Q: What surface does the binder cover? The target is a proteinase inhibitor I42 chagasin domain-containing protein, and the binder is an 85-residue minibinder.

Target sequence: MTSPRLLVPLSFALLSACAQQSSQPVDLDAESECPKRLQVGQILTLTLPSNPTTGYRWLVQNPAPNVLQSLGPEVYSAPEDTGIVGSSGLSTWRFQARATGEGNLVLVYQQPWAPEVRPVQTFDCAIRVN

Starting binder: DLRERILREMQGMQQYMQQLKQEIREIREERRRIRRQLSDPENSEEQRRYDRRLERDLERQERALERQLELVERAYERRERRLRR

Backbone model:
Amino acid sequence: MTSPRLLVPLSFALLSACAQQSSQPVDLDAESECPKRLQVGQILTLTLPSNPTTGYRWLVQNPAPNVLQSLGPEVYSAPEDTGIVGSSGLSTWRFQARATGEGNLVLVYQQPWAPEVRPVQTFDCAIRVN
Amino acid sequence: DLRERILREMQGMQQYMQQLKQEIREIREERRRIRRQLSDPENSEEQRRYDRRLERDLERQERALERQLELVERAYERRERRLRR
Repeated sequence: MTSPRLLVPLSFALLSACAQQSSQPVDLDAESECPKRLQVGQILTLTLPSNPTTGYRWLVQNPAPNVLQSLGPEVYSAPEDTGIVGSSGLSTWRFQARATGEGNLVLVYQQPWAPEVRPVQTFDCAIRVN
Repeated sequence: DLRERILREMQGMQQYMQQLKQEIREIREERRRIRRQLSDPENSEEQRRYDRRLERDLERQERALERQLELVERAYERRERRLRR
């Protein structure tokens, strides 16, 4: 058996297998889970309580751009759509870990037209990507 | 002074309404681009699945921002009425 054929097919198969097995999603909804560790390629889903009827929004101050790539916009789900009985809904953001390193994912909860007023909440999570 | 505070808040609301309108326009353009990509036969099924989800998420965000714009417009009108008294 000639060795040149085995080297080429084996290399391609190994690369394909590694790429397919690394994408387990990670949920995040509290600072107590931080620091949050990810591997390159993992999807991070951040979910925070949100009530836009009060005029308050979560504003992304730092999206940790050295380690995360945004996969889309904020998505708001009203309380009746989430199945959660209560006064607020949920806002969700999706990111993908794109590079190894460390960064901080930082959001603030405030009325966007009044930036001089201190945010009523802050979310700050150290992200570590291996 | 109360009047000065109301005027400053109204100025911030006007600026935020303009930012919302611009963001809504940008979302609409991005949704058009994605819909064109969904028609491209060279895209993988994985890329099409990602694009379909992104288009739906952008539609939800567009509607949420339109509702936010209405909320801020009404809040601005309430401040306007207070200044006339």

A: Its two helices cover a patch running from the target's P73, E74 and V75, past T53 and R57, to the loop carrying P112 and W113. Every structure and binding effect here is a computer prediction, not a measurement.

Q: Each step is compared with the best design so far, the baseline. What does the binder replacement Q68→W do?

A: Q68, on helix 2, grazes target P52, G55, R57 and W113. The variant scores far below the baseline. It has no reliable pose, perhaps because tryptophan is too bulky here.

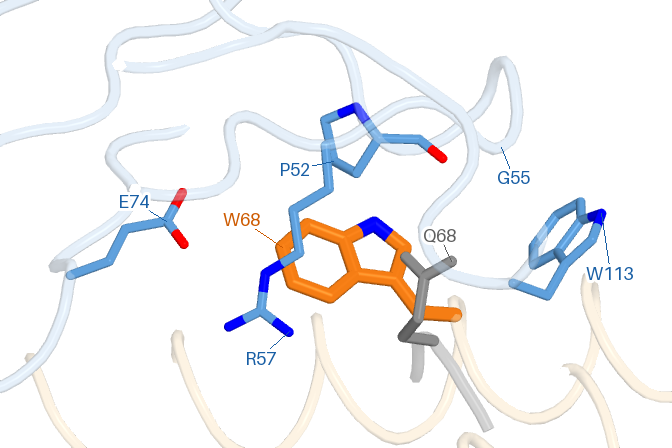
Q68→W near target P52, G55, R57, E74 and W113, with the old side chain gray, the new one orange and target residues blue. The close-ups each come from a single predicted structure, whose polar contacts are dashed; the description keeps to bonds found in a majority of the models.

Q: And L71→I?

A: L71, on helix 2, rests against target T53. Isoleucine is predicted to bind much worse. It still meets T53, but contacts with target P73 and R94 disappear as binder Q61 gains a hydrogen bond to the target's E74 backbone. Branching close to the helix backbone may fit poorly.

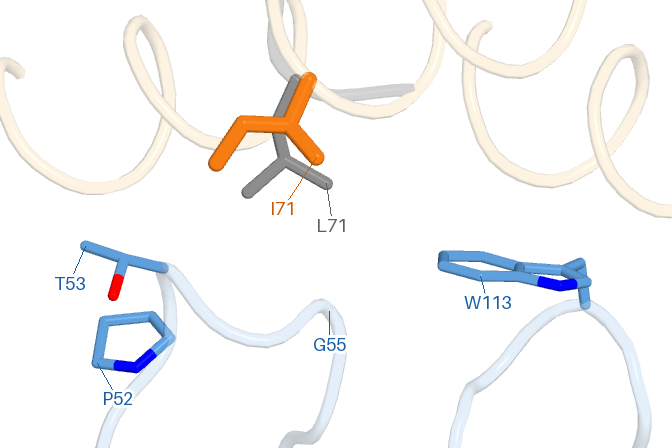
L71→I beside target P52, T53, G55 and W113.

Q: What about R8→A, on helix 1?

A: R8 has no lasting contact with the target, and predicted binding is essentially unchanged. Alanine makes none either, which probably explains it. The baseline keeps R8.

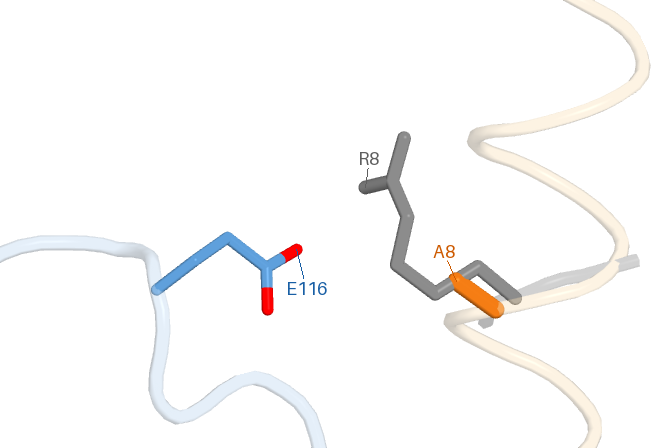
R8→A with target E116.

Q: How does R53→Y fare?

A: Binder R53, on helix 2, lies against target R94 despite their shared positive charge. Tyrosine underperforms badly in silico. No dependable pose emerges to explain why removing an apparent repulsion hurts.

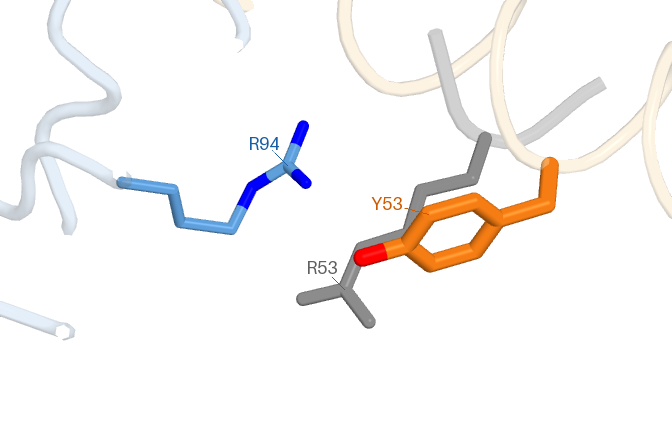
R53→Y with target R94.

Q: And R53→W?

A: This replaces the same neighbor of target R94, and also scores far below the baseline. The pose is again uncertain, so aromatic rings may not suit the position.

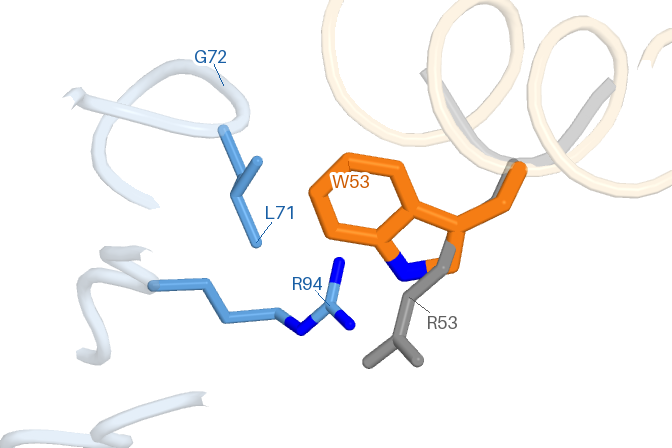
R53→W overlaid on the baseline pose, with target L71, G72 and R94.

Q: What happens with Q68→H?

A: The glutamine lightly touches target P52, G55, R57 and W113. Histidine is predicted to diminish binding sharply. The binder shifts, and the ring only brushes P52 and R57. Binder Q61 gains a hydrogen bond to target E74's backbone, while binder D57 leaves target P73. Like tryptophan, a rigid ring may be the wrong shape.

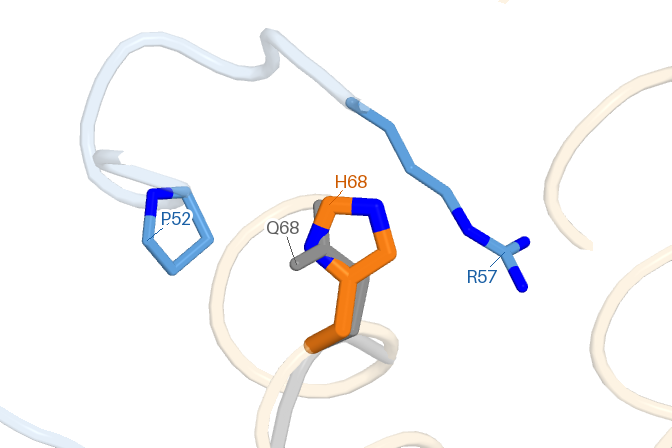
Q68→H near target P52 and R57, with the old binder overlaid on the new pose.

Q: What does G12→R/R60→D/R63→L/Q68→L do?

A: G12, on helix 1, grazes target W113. On helix 2, R60 grazes target V75, R63 has no steady partner, and Q68 has the light contacts just described. The combination outperforms the starting design in silico and becomes the baseline.

In a shifted pose, R12 lies against target W113 and P115, hydrogen-bonds to W113's backbone and forms a salt bridge with E116. D60 meets target A78, L63 stays free, and L68 packs against target P52, G55 and R57. Binder Q61 now touches target V75 and hydrogen-bonds to the E74 and Y76 backbone, while contacts with target P73 and R94 are lost. Arginine's reach and leucine's nonpolar packing plausibly help, but no single replacement can take the credit.

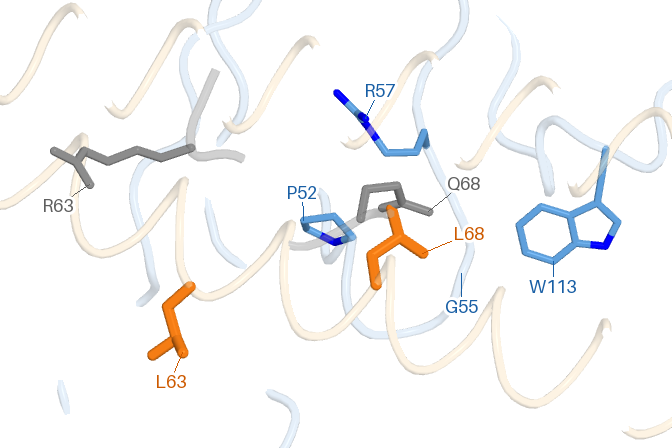
Q68→L/R63→L with target P52, G55, R57 and W113.

Q: From there, what about A64→M?

A: A64, on helix 2, sits against target Y76. Methionine is predicted to bind far worse. It keeps Y76 and reaches target P52, while binder D57 gains target V75 and binder D60 loses target A78. The longer side chain may wedge the helix out of place.

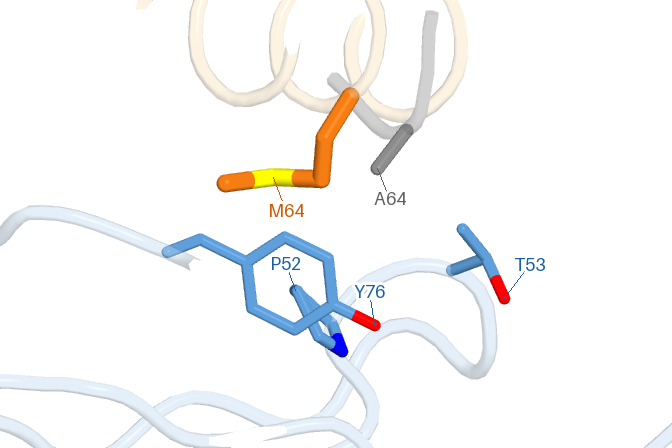
A64→M with target P52, T53 and Y76.

Q: And V72→E?

A: V72, on helix 2, leans on target W113. With glutamate, the design scores far below the baseline. It cannot be placed with confidence, and a charge is probably costly against that aromatic ring.

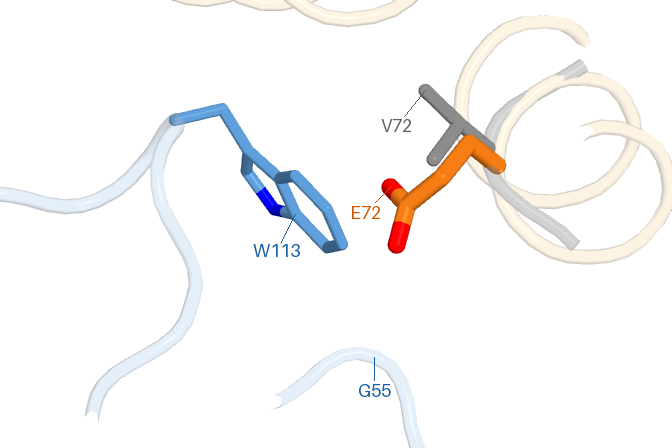
V72→E overlaid on the baseline pose, with target G55 and W113.

Q: How does R12→W/M13→Y/A64→F/V72→I compare?

A: Binder R12, M13 and V72 all touch target W113, R12 also engages target P115 and E116, and A64 meets target Y76. The set underperforms heavily in silico. In a different pose, W12 contacts target Q111 and W113 without the salt bridge, Y13 has no steady partner, F64 meets target P52 and Y76, and I72 skims target T53. Added bulk may disrupt the fit, though the effects cannot be separated.

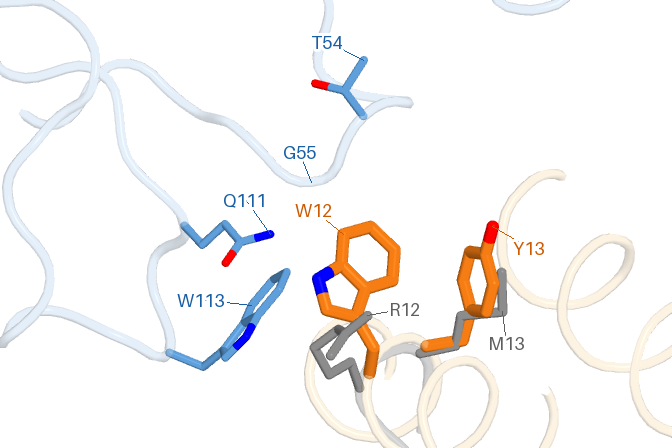
R12→W/M13→Y near target T54, G55, Q111 and W113, with the old binder overlaid on the new pose.

Q: What does L71→A do?

A: In this baseline, L71 covers target G55 and W113. Alanine is predicted to diminish binding greatly. There is no trustworthy pose, and a methyl group is probably too short to fill leucine's place.

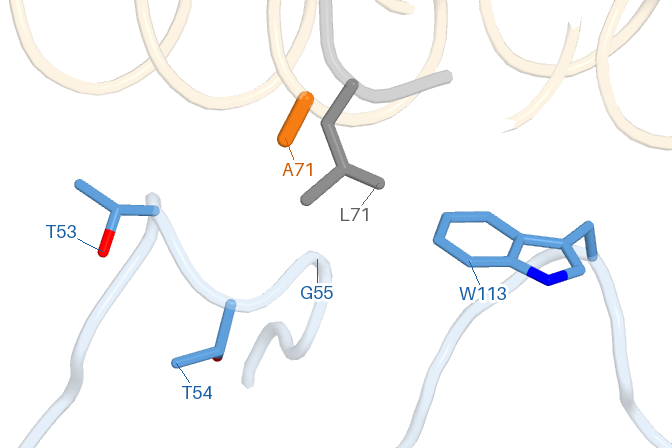
L71→A with target T53, T54, G55 and W113.

Q: And R67→Q?

A: R67, on helix 2, rests on target T53. Glutamine scores above the baseline and is carried forward. It touches the same threonine, so the contacts do not explain the gain.

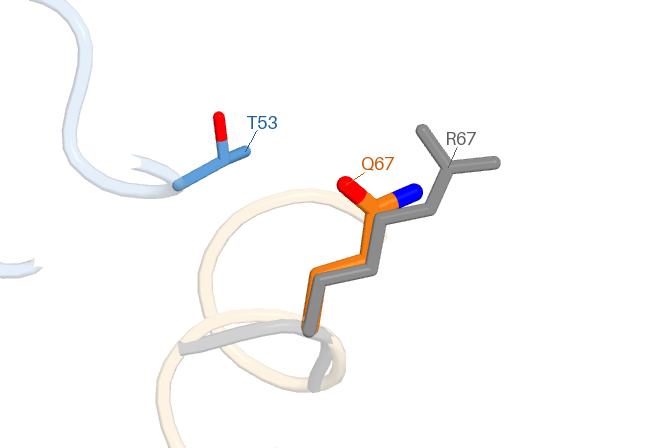
R67→Q with target T53.

Q: What about Q61→N?

A: Q61, on helix 2, hydrogen-bonds to the backbone of target E74 and Y76 and lies along V75 and Y76. Asparagine is predicted to bind worse. Only the Y76 packing survives, and binder D57 loses a hydrogen bond to target S77. One carbon shorter, the side chain probably cannot bring its amide to the backbone.

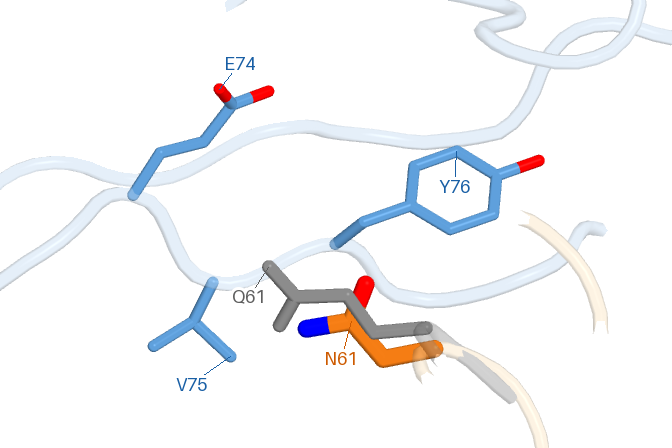
Q61→N beside target E74, V75 and Y76.

Q: How does E23→T/D60→N/L65→A/L68→I fare?

A: E23, on helix 1, forms a salt bridge with target R57. On helix 2, D60 meets target A78, L65 grazes target P52 and R57, and L68 covers those two and G55. The variant scores far below the baseline, with no reliable pose. Losing the charge pair or the leucines' fit could be responsible, but neither is isolated.

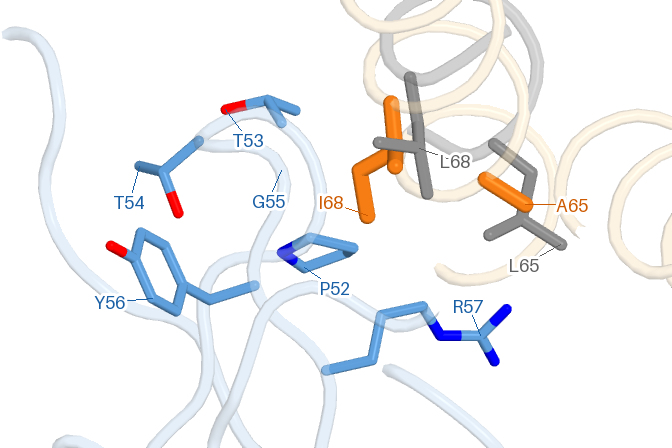
L68→I/L65→A overlaid on the baseline pose, with target P52, T53, T54, G55, Y56 and R57.

Q: What does A64→M do now that Q67 is present?

A: A64 still sits against target Y76, and methionine again underperforms by a wide margin in silico. It adds target P52, but binder E9, E23 and D57 lose their links to target W113, R57 and S77, respectively. This suggests there is little spare room.

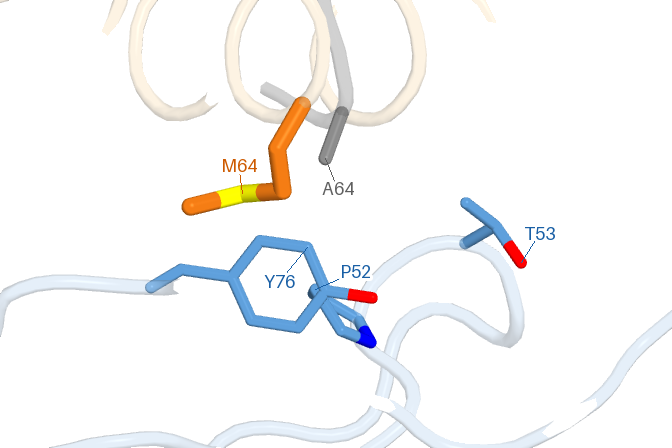
A64→M beside target P52, T53 and Y76.

Q: And R12→A/S39→R/D57→A/L71→V?

A: R12 engages target W113, P115 and E116, while S39, also on helix 1, has no steady partner. D57 hydrogen-bonds to target S77, and L71 now rests on target T54 and G55. Together, the replacements are predicted to bind much worse.

A12 keeps only W113, R39 stays free, A57 brushes target V75 and Y76, and V71 skims target T53 and G55. Binder E9 also loses W113. The lost salt bridge and thinner packing are plausible causes, with no single culprit established.

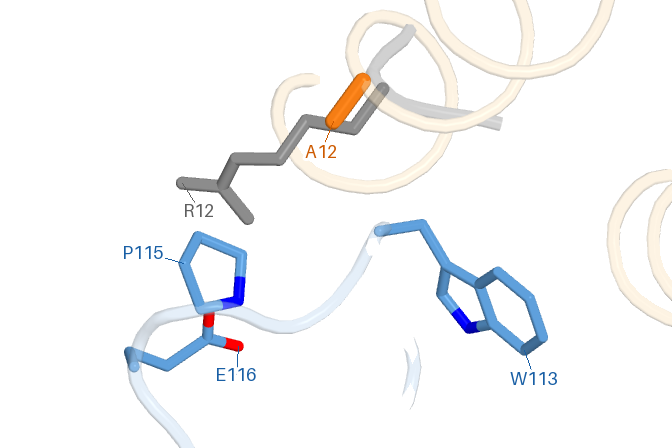
R12→A with target W113, P115 and E116.

Q: What about D57→V alone?

A: Binder D57, on helix 2, makes that hydrogen bond to target S77. Valine is predicted to boost binding and joins the baseline. It only lightly touches target V75, Y76 and S77. An uncharged side chain may be easier to shield from water beside this strand, though such slight contacts leave the reason uncertain.

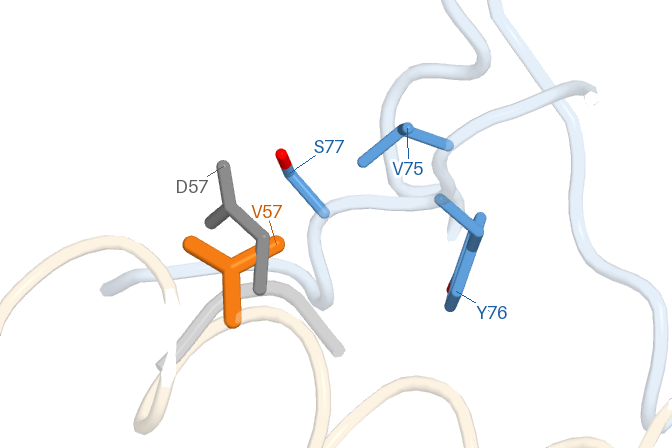
D57→V beside target V75, Y76 and S77.

Q: And L65→Q?

A: L65 just brushes target P52 and R57. Glutamine scores far below the baseline, and its pose is unresolved. Leucine may support the binder's own helix packing, which its light target contacts would not reveal.

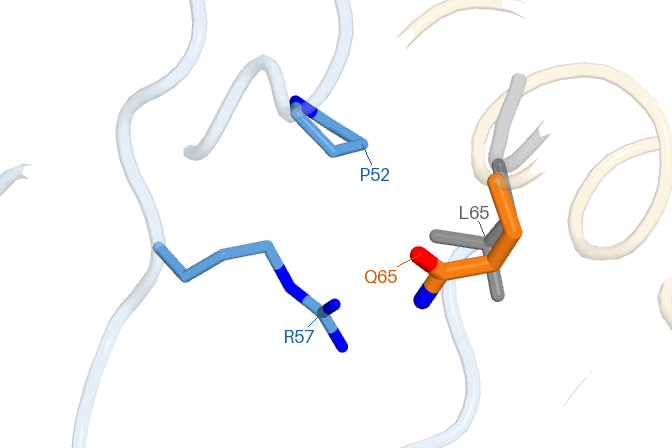
L65→Q overlaid on the baseline pose, with target P52 and R57.

Q: Which design comes out best overall?

A: The one carrying G12→R/D57→V/R60→D/R63→L/R67→Q/Q68→L. It is predicted to bind far better than the start, with a confidently modelled interface.

Its sequence: DLRERILREMQRMQQYMQQLKQEIREIREERRRIRRQLSDPENSEEQRRYDRRLERVLEDQELALEQLLELVERAYERRERRLRR

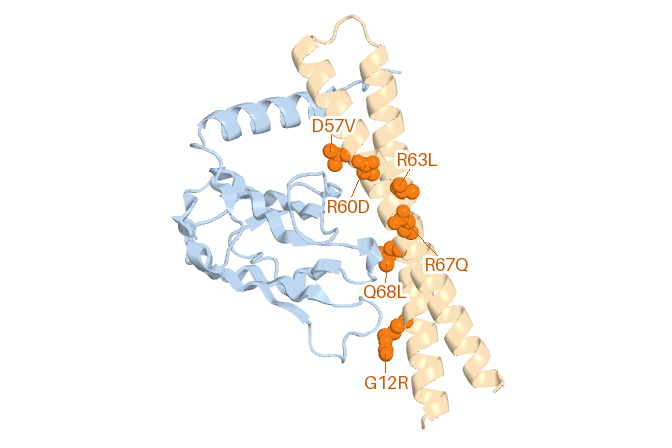
The whole final complex, with the target pale blue, the binder pale orange and side chains that differ from the start as orange spheres.

Q: What does this target want from a binder?

A: The predictions favor surrounding target W113 with binder E9, R12, M13, Y16, L71 and V72. They favor complementary charges, with binder R12 facing target E116 and binder E23 facing target R57, and a glutamine at binder position 61 long enough to reach the target's E74 and Y76 backbone.

Elsewhere on helix 2, they favor leucines at 65, 68 and 71, a small alanine at 64, valine over aspartate at 57, and glutamine over arginine at 67. The evidence for R12, E23 and L68 comes only from combined replacements and modelled contacts. The binder choices to avoid are rings at 53 or 68, bulk at 64, a shorter amide at 61, a polar residue at 65, a small or beta-branched side chain at 71, and a negative charge at 72.